Mutating a minibinder against a Myxococcota DUF559 protein

The target is a DUF559 domain-containing protein from Myxococcota, and the sequence here may be just one domain of it. Its site is mostly helical, with hydrophobic side chains set among lysines, arginines and histidines.

Target sequence: MRHTPNPRAHSLAVERAHFMRKHLTFSELKLWQALRGSRLGVGFRRQFVIGRYIVDFAAPKVRLAVEVDGGYHAGRALPDARRDRDIVRAGWRVLHLDADLVVHQLPEAVARIRQALK

Starting minibinder, 86 residues: QETAEELIERKGALLEEYGEELIKMSREEYARLSEKAGIPPEALAEFIEIAEHARRNPLAGVTLEDLRLAFKVFKEDVLEAEREAE

Predicted starting complex, target first:
Amino acid sequence: MRHTPNPRAHSLAVERAHFMRKHLTFSELKLWQALRGSRLGVGFRRQFVIGRYIVDFAAPKVRLAVEVDGGYHAGRALPDARRDRDIVRAGWRVLHLDADLVVHQLPEAVARIRQALK
Amino acid sequence: QETAEELIERKGALLEEYGEELIKMSREEYARLSEKAGIPPEALAEFIEIAEHARRNPLAGVTLEDLRLAFKVFKEDVLEAEREAE
Repeated sequence: MRHTPNPRAHSLAVERAHFMRKHLTFSELKLWQALRGSRLGVGFRRQFVIGRYIVDFAAPKVRLAVEVDGGYHAGRALPDARRDRDIVRAGWRVLHLDADLVVHQLPEAVARIRQALK
Repeated sequence: QETAEELIERKGALLEEYGEELIKMSREEYARLSEKAGIPPEALAEFIEIAEHARRNPLAGVTLEDLRLAFKVFKEDVLEAEREAE
């Protein structure tokens, strides 16, 4: 049976999760403009959960994850390799797009996504 | 402390009142708007991000349409979060 948790405690947790999702960067906003409403022929979700990770965008029907990297990632190899491996092991492909590419060359970013969808 | 509906209304009112002026505002001006309108600062984060991007890239062509999409996404996220709580 489904029960509503303590409404106040649950509402506060939801508000915090929502505020984290509100930190959509400009590059992510521009990309979402191209992805929303199944504009590329498949549905995308934002801030989608795969395992223990949250990816920027996901098309679940084709198991494609799209990550917009803010350009800070270069030269700082974090557990991101483990993250990508875990996502791939969960049956997903991961496409990384540079935020500068998304903002300044959106048609090219979209072309890369279309290619990955094939 | 605000309900989802109140937050949406207040943020929408800022967009209606200021329009493209929001793209040109500084962080300090946004802080004053947050206090005046009773909107938590984090609820204006994407407007601030858009304005900062426009400042760094004056020829990027940031427009009111970008603000409107950001607000639409904000509304969808807030309403979705509210439904998940149920």

Structures and outcomes alike are computed, not measured, with each variant judged by how its predicted interface scores. Every round mutates the parent, meaning the best binder so far.

1. E46Q and K72E together outperform the start in silico. On binder helix 4, E46 only grazes target K22 and L24, whereas Q46 hydrogen-bonds to the L24 backbone. On helix 5, K72 lies against target R36, positive beside positive, while E72 just brushes it. The pose shifts, giving binder E42 a salt bridge to target R16 and loosening binder A70 from target L29. The new bonds and the relief of repulsion could all help, but neither mutation is tested alone. This variant becomes the parent.

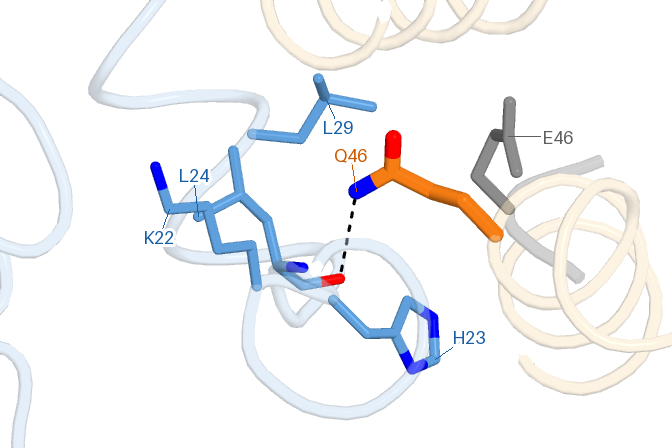
E46Q with target K22, H23, L24 and L29, showing the old side chain in gray, the new in orange and target residues in blue. Dashes in these pictures mark polar contacts in a single prediction; a bond that most other predictions lack is treated as absent in the text.

2. A45M, on helix 4, is predicted to be tolerated, with no real gain. Alanine skims target H23, and methionine finds no lasting partner despite its reach. The binder shifts and its A81 leaves target H18. The parent stays.

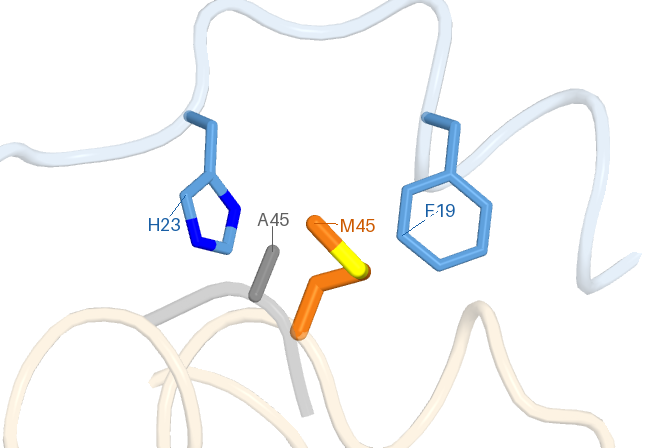
A45M beside target F19 and H23.

3. D66G with E80S ranks far lower. In the parent's helix 5, D66 rests on target F26 and forms a salt bridge with K30, while E80 pairs with target K22. The variant cannot be placed reliably on the target. Losing both acids beside a basic surface is a plausible cause, and glycine may also weaken the helix.

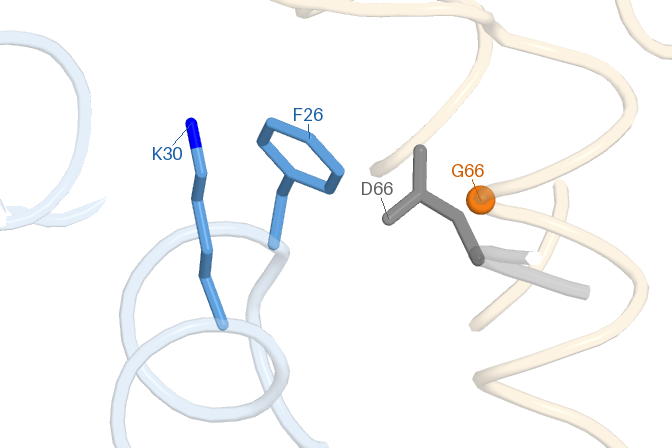
D66G with target F26 and K30.

4. For L69I plus E82N, both on helix 5, the predicted effect is strongly negative. Binder L69 sits against target L29, Q33 and R36, while E82 has no regular partner on the target. No trustworthy complex emerges. Isoleucine branches closer to the backbone and might fit less well, but asparagine is a poor helix former, so either could contribute.

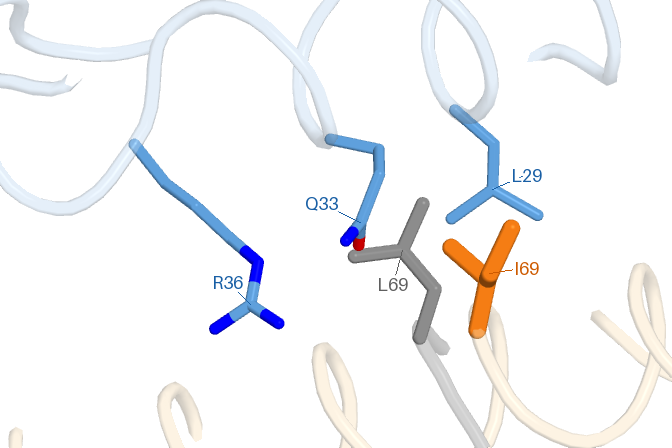
L69I among target L29, Q33 and R36.

5. A70V and A81E underperform badly in silico. Both alanines are on helix 5, where A70 lightly touches target L29 and A81 lies against target V14 and H18. The variant's placement is uncertain. Larger side chains may crowd this face of the helix, though the two effects cannot be separated.

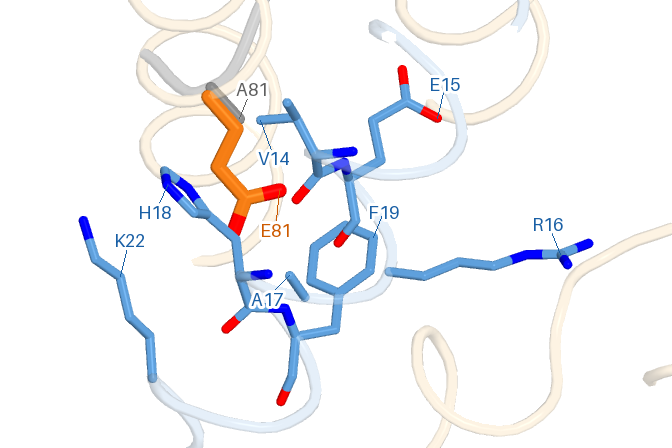
A81E, laid onto the parent's pose, with target V14, E15, R16, A17, H18, F19 and K22.

6. V62M is far inferior by the score. From a binder loop, V62 presses against the ring of target F26, and with methionine there is no dependable binding pose. Since this is a lone mutation, it suggests that being hydrophobic is not enough here: compact valine probably fits where a long, flexible chain does not.

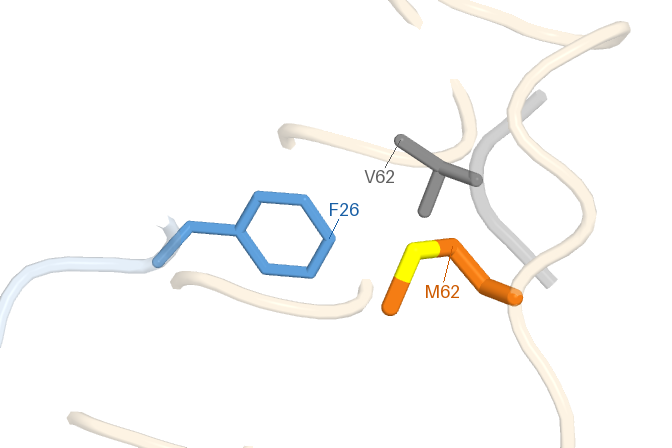
V62M next to target F26.

7. L69M combined with A70V is predicted to be severely damaging. These helix 5 neighbors both face target L29, with L69 also reaching Q33 and R36, and the variant yields no credible pose. A70V is shared with round 5, which casts suspicion on extra bulk at position 70, but it has a companion mutation each time.

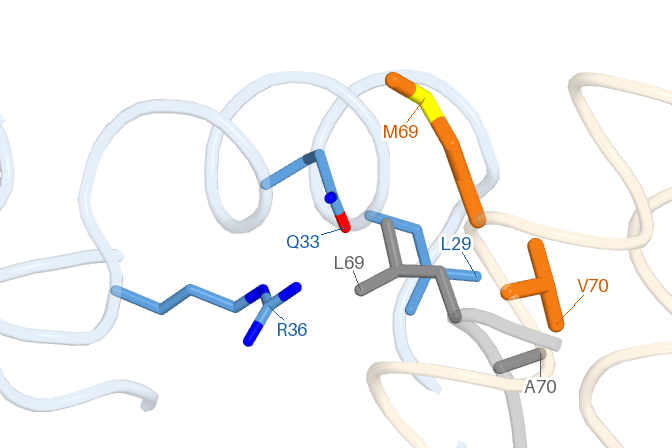
L69M and A70V with target L29, Q33 and R36.

8. A43S and F74V rank much lower than the parent. Binder A43 on helix 4 and F74 on helix 5 both contact target F19. Making one polar and shrinking the other plausibly spoils the hydrophobic seat for that ring, although the modelled complex is too uncertain to show it.

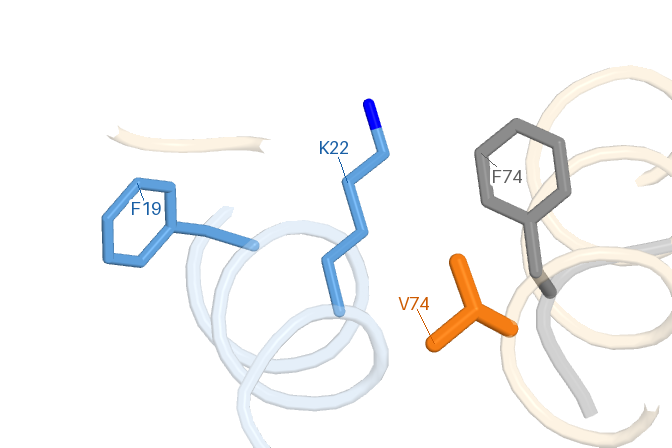
F74V near target F19 and K22.

9. E72A leaves the score essentially unchanged. Glutamate and alanine at this helix 5 position both make only glancing contact with target R36, so a negative charge seems unnecessary. If position 72 contributes in round 1, removing the lysine is the likelier reason. The parent keeps E72.

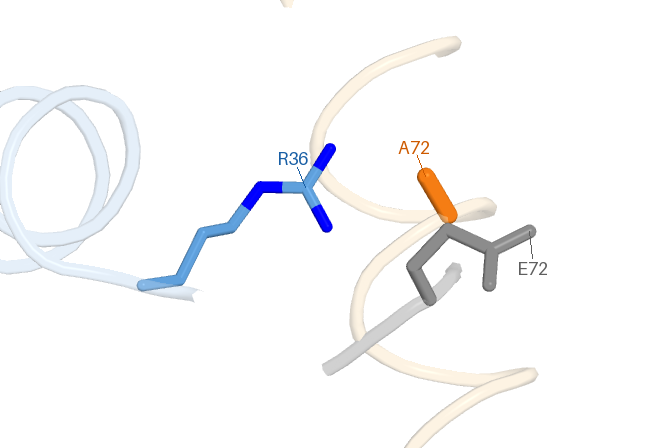
E72A beside target R36.

10. L69I, now paired with E80V, underperforms in silico. I69 keeps leucine's contacts with target L29, Q33 and R36, but V80 loses the salt bridge to target K22. In the shifted pose, binder D66, A70 and V73 gain contacts with target Q33, L29 and L24, respectively. Meanwhile binder E42 parts from target R16, and binder F74 and V78 leave target F19. Isoleucine can evidently be accommodated, and the cost may lie in the lost salt bridges and poorer cover of F19.

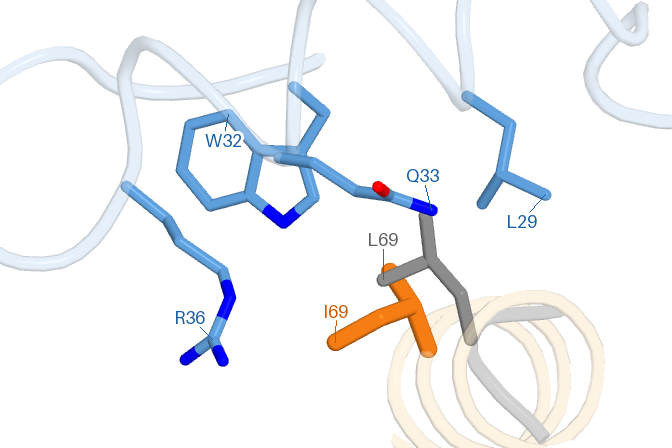
L69I with target L29, W32, Q33 and R36.

11. R56K ranks about level with the parent and is not kept. Neither basic side chain on helix 4 holds a target contact. The binder moves, bringing its P40 onto target V14 and its A81 onto target R16, while losing the same E42, F74 and V78 contacts as in round 10. Those losses alone therefore need not lower the rank.

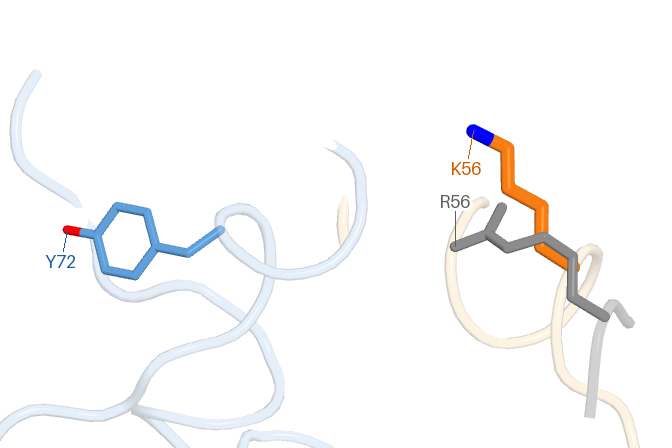
R56K with target Y72.

12. N57L plus D77S has a large negative predicted effect. Binder N57, in a loop, has no consistent target partner, whereas D77 on helix 5 forms a salt bridge with target R46. The variant has no reliable pose. Losing that charge pair is a reasonable explanation, but leucine could also disturb the loop.

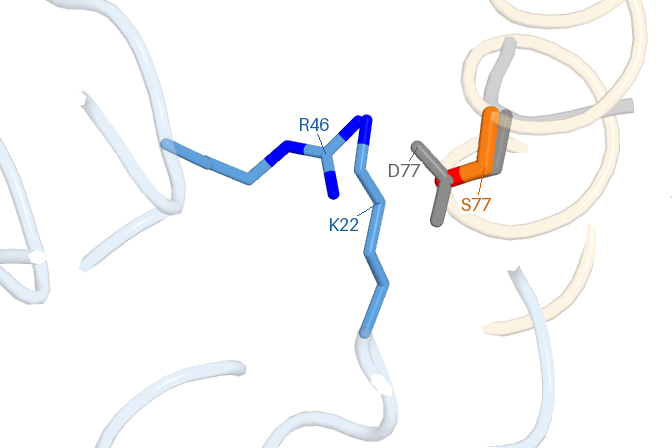
D77S, laid onto the parent's pose, with target K22 and R46.

13. N57D is far superior by the score. Where asparagine has no lasting contact, aspartate hydrogen-bonds to target H104. Binder E49 also settles against target F26, and binder A70 regains target L29. Aspartate is about the same size as asparagine but is a charged, stronger acceptor, so it may anchor the loop and help seat the nearby helices. This is the new parent, carrying Q46 and E72 as well.

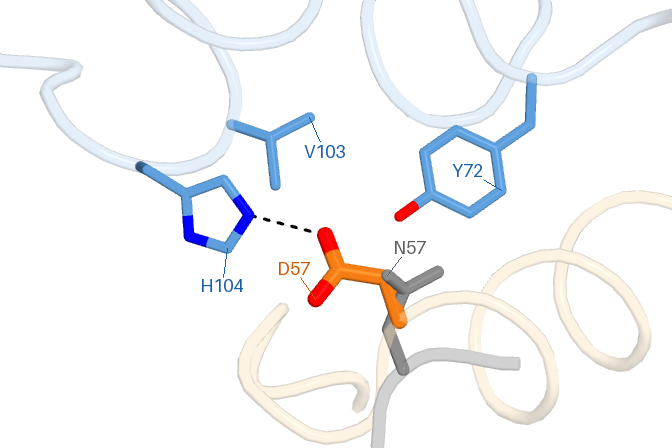
N57D with target Y72, V103 and H104.

14. E42A and Q46E, both on helix 4, are predicted to be tolerated but bring no advantage. Position 42 trades its salt bridge with target R16 for packing against F19. Position 46 stays on target H23 but loses its hydrogen bond to the L24 backbone. As the pose shifts, binder V73 meets target L24, binder L7 and V78 leave target F19, and binder E49 stops packing against target F26. Neither polar link looks essential, though new packing may compensate. The parent is unchanged.

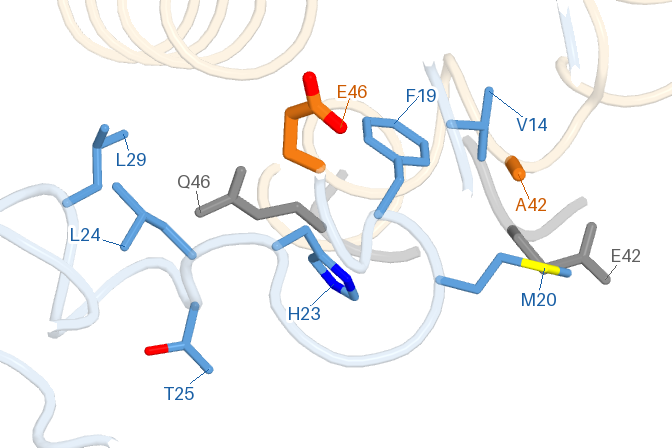
Q46E and E42A with target V14, F19, M20, H23, L24, T25 and L29.

15. With E42K and E80D, the predicted effect is roughly neutral. K42 gives up the salt bridge to target R16. On helix 5, E80 already lacks a stable partner in this parent, as does D80. The binder shifts, its L7 and V78 leaving target F19 and its A81 leaving target H18. The contacts do not explain why this costs so little. Neither mutation is carried forward.

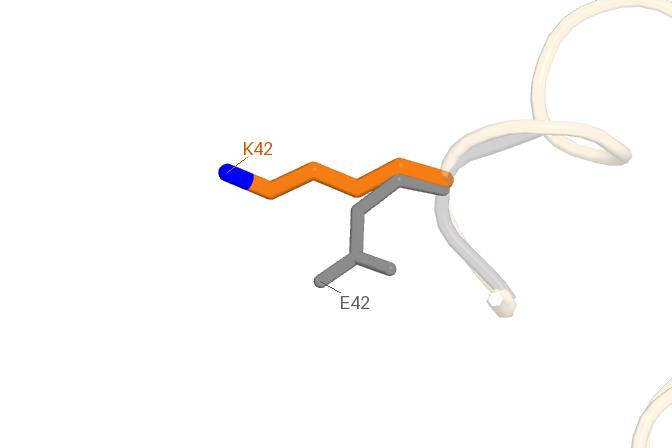
E42K, with the old binder laid onto the new pose and no target residue near enough to draw.

16. F74L ranks lower. Leucine on helix 5 still contacts target F19, and binder T3, A4 and I8 pick up target L12, E15 and F19, respectively, while binder E49 loses its packing against target F26. The added contacts do not make up the difference, perhaps because an aromatic ring covers F19 better than leucine can.

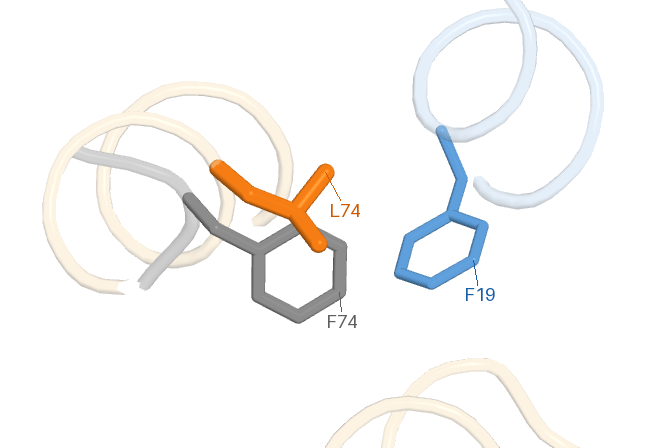
F74L against target F19.

The best design overall is the round 13 variant, which carries E46Q, N57D and K72E and ranks far higher than the start, with a confidently predicted interface.

Final sequence: QETAEELIERKGALLEEYGEELIKMSREEYARLSEKAGIPPEALAQFIEIAEHARRDPLAGVTLEDLRLAFEVFKEDVLEAEREAE

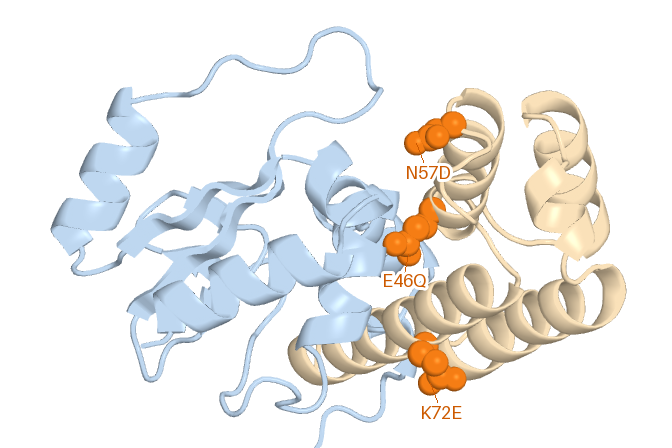
The whole final complex, with the target pale blue, the binder pale orange and side chains that differ from the start as orange spheres.

The predictions favor a binder that fits closely around target F19, F26 and L29. Target F19 is covered by binder L7, A43, F74 and V78, with phenylalanine preferred to leucine at 74. Target F26 is surrounded by binder E49, I50, H53, V62 and D66, with compact valine strongly preferred to methionine at 62. Target L29 meets binder L69 and A70, where leucine and alanine are the safest choices, although the evidence comes from paired mutations.

Around that core, the predictions favor well-placed acids. The clearest case is binder D57, which reaches target H104. Binder D66 pairs with target K30, and binder E76 and D77 with target R46; the double mutants that remove D66 or D77 fare very poorly. Binder positions 42, 45, 46 and 56 accept the alternatives tried, and 72 takes alanine as readily as glutamate.

For predicted binding, avoid lengthening binder V62 or shrinking F74. Be wary, too, of enlarging A70 or A81, stripping acids from the contact face of helix 5, or placing a positive charge beside target R36.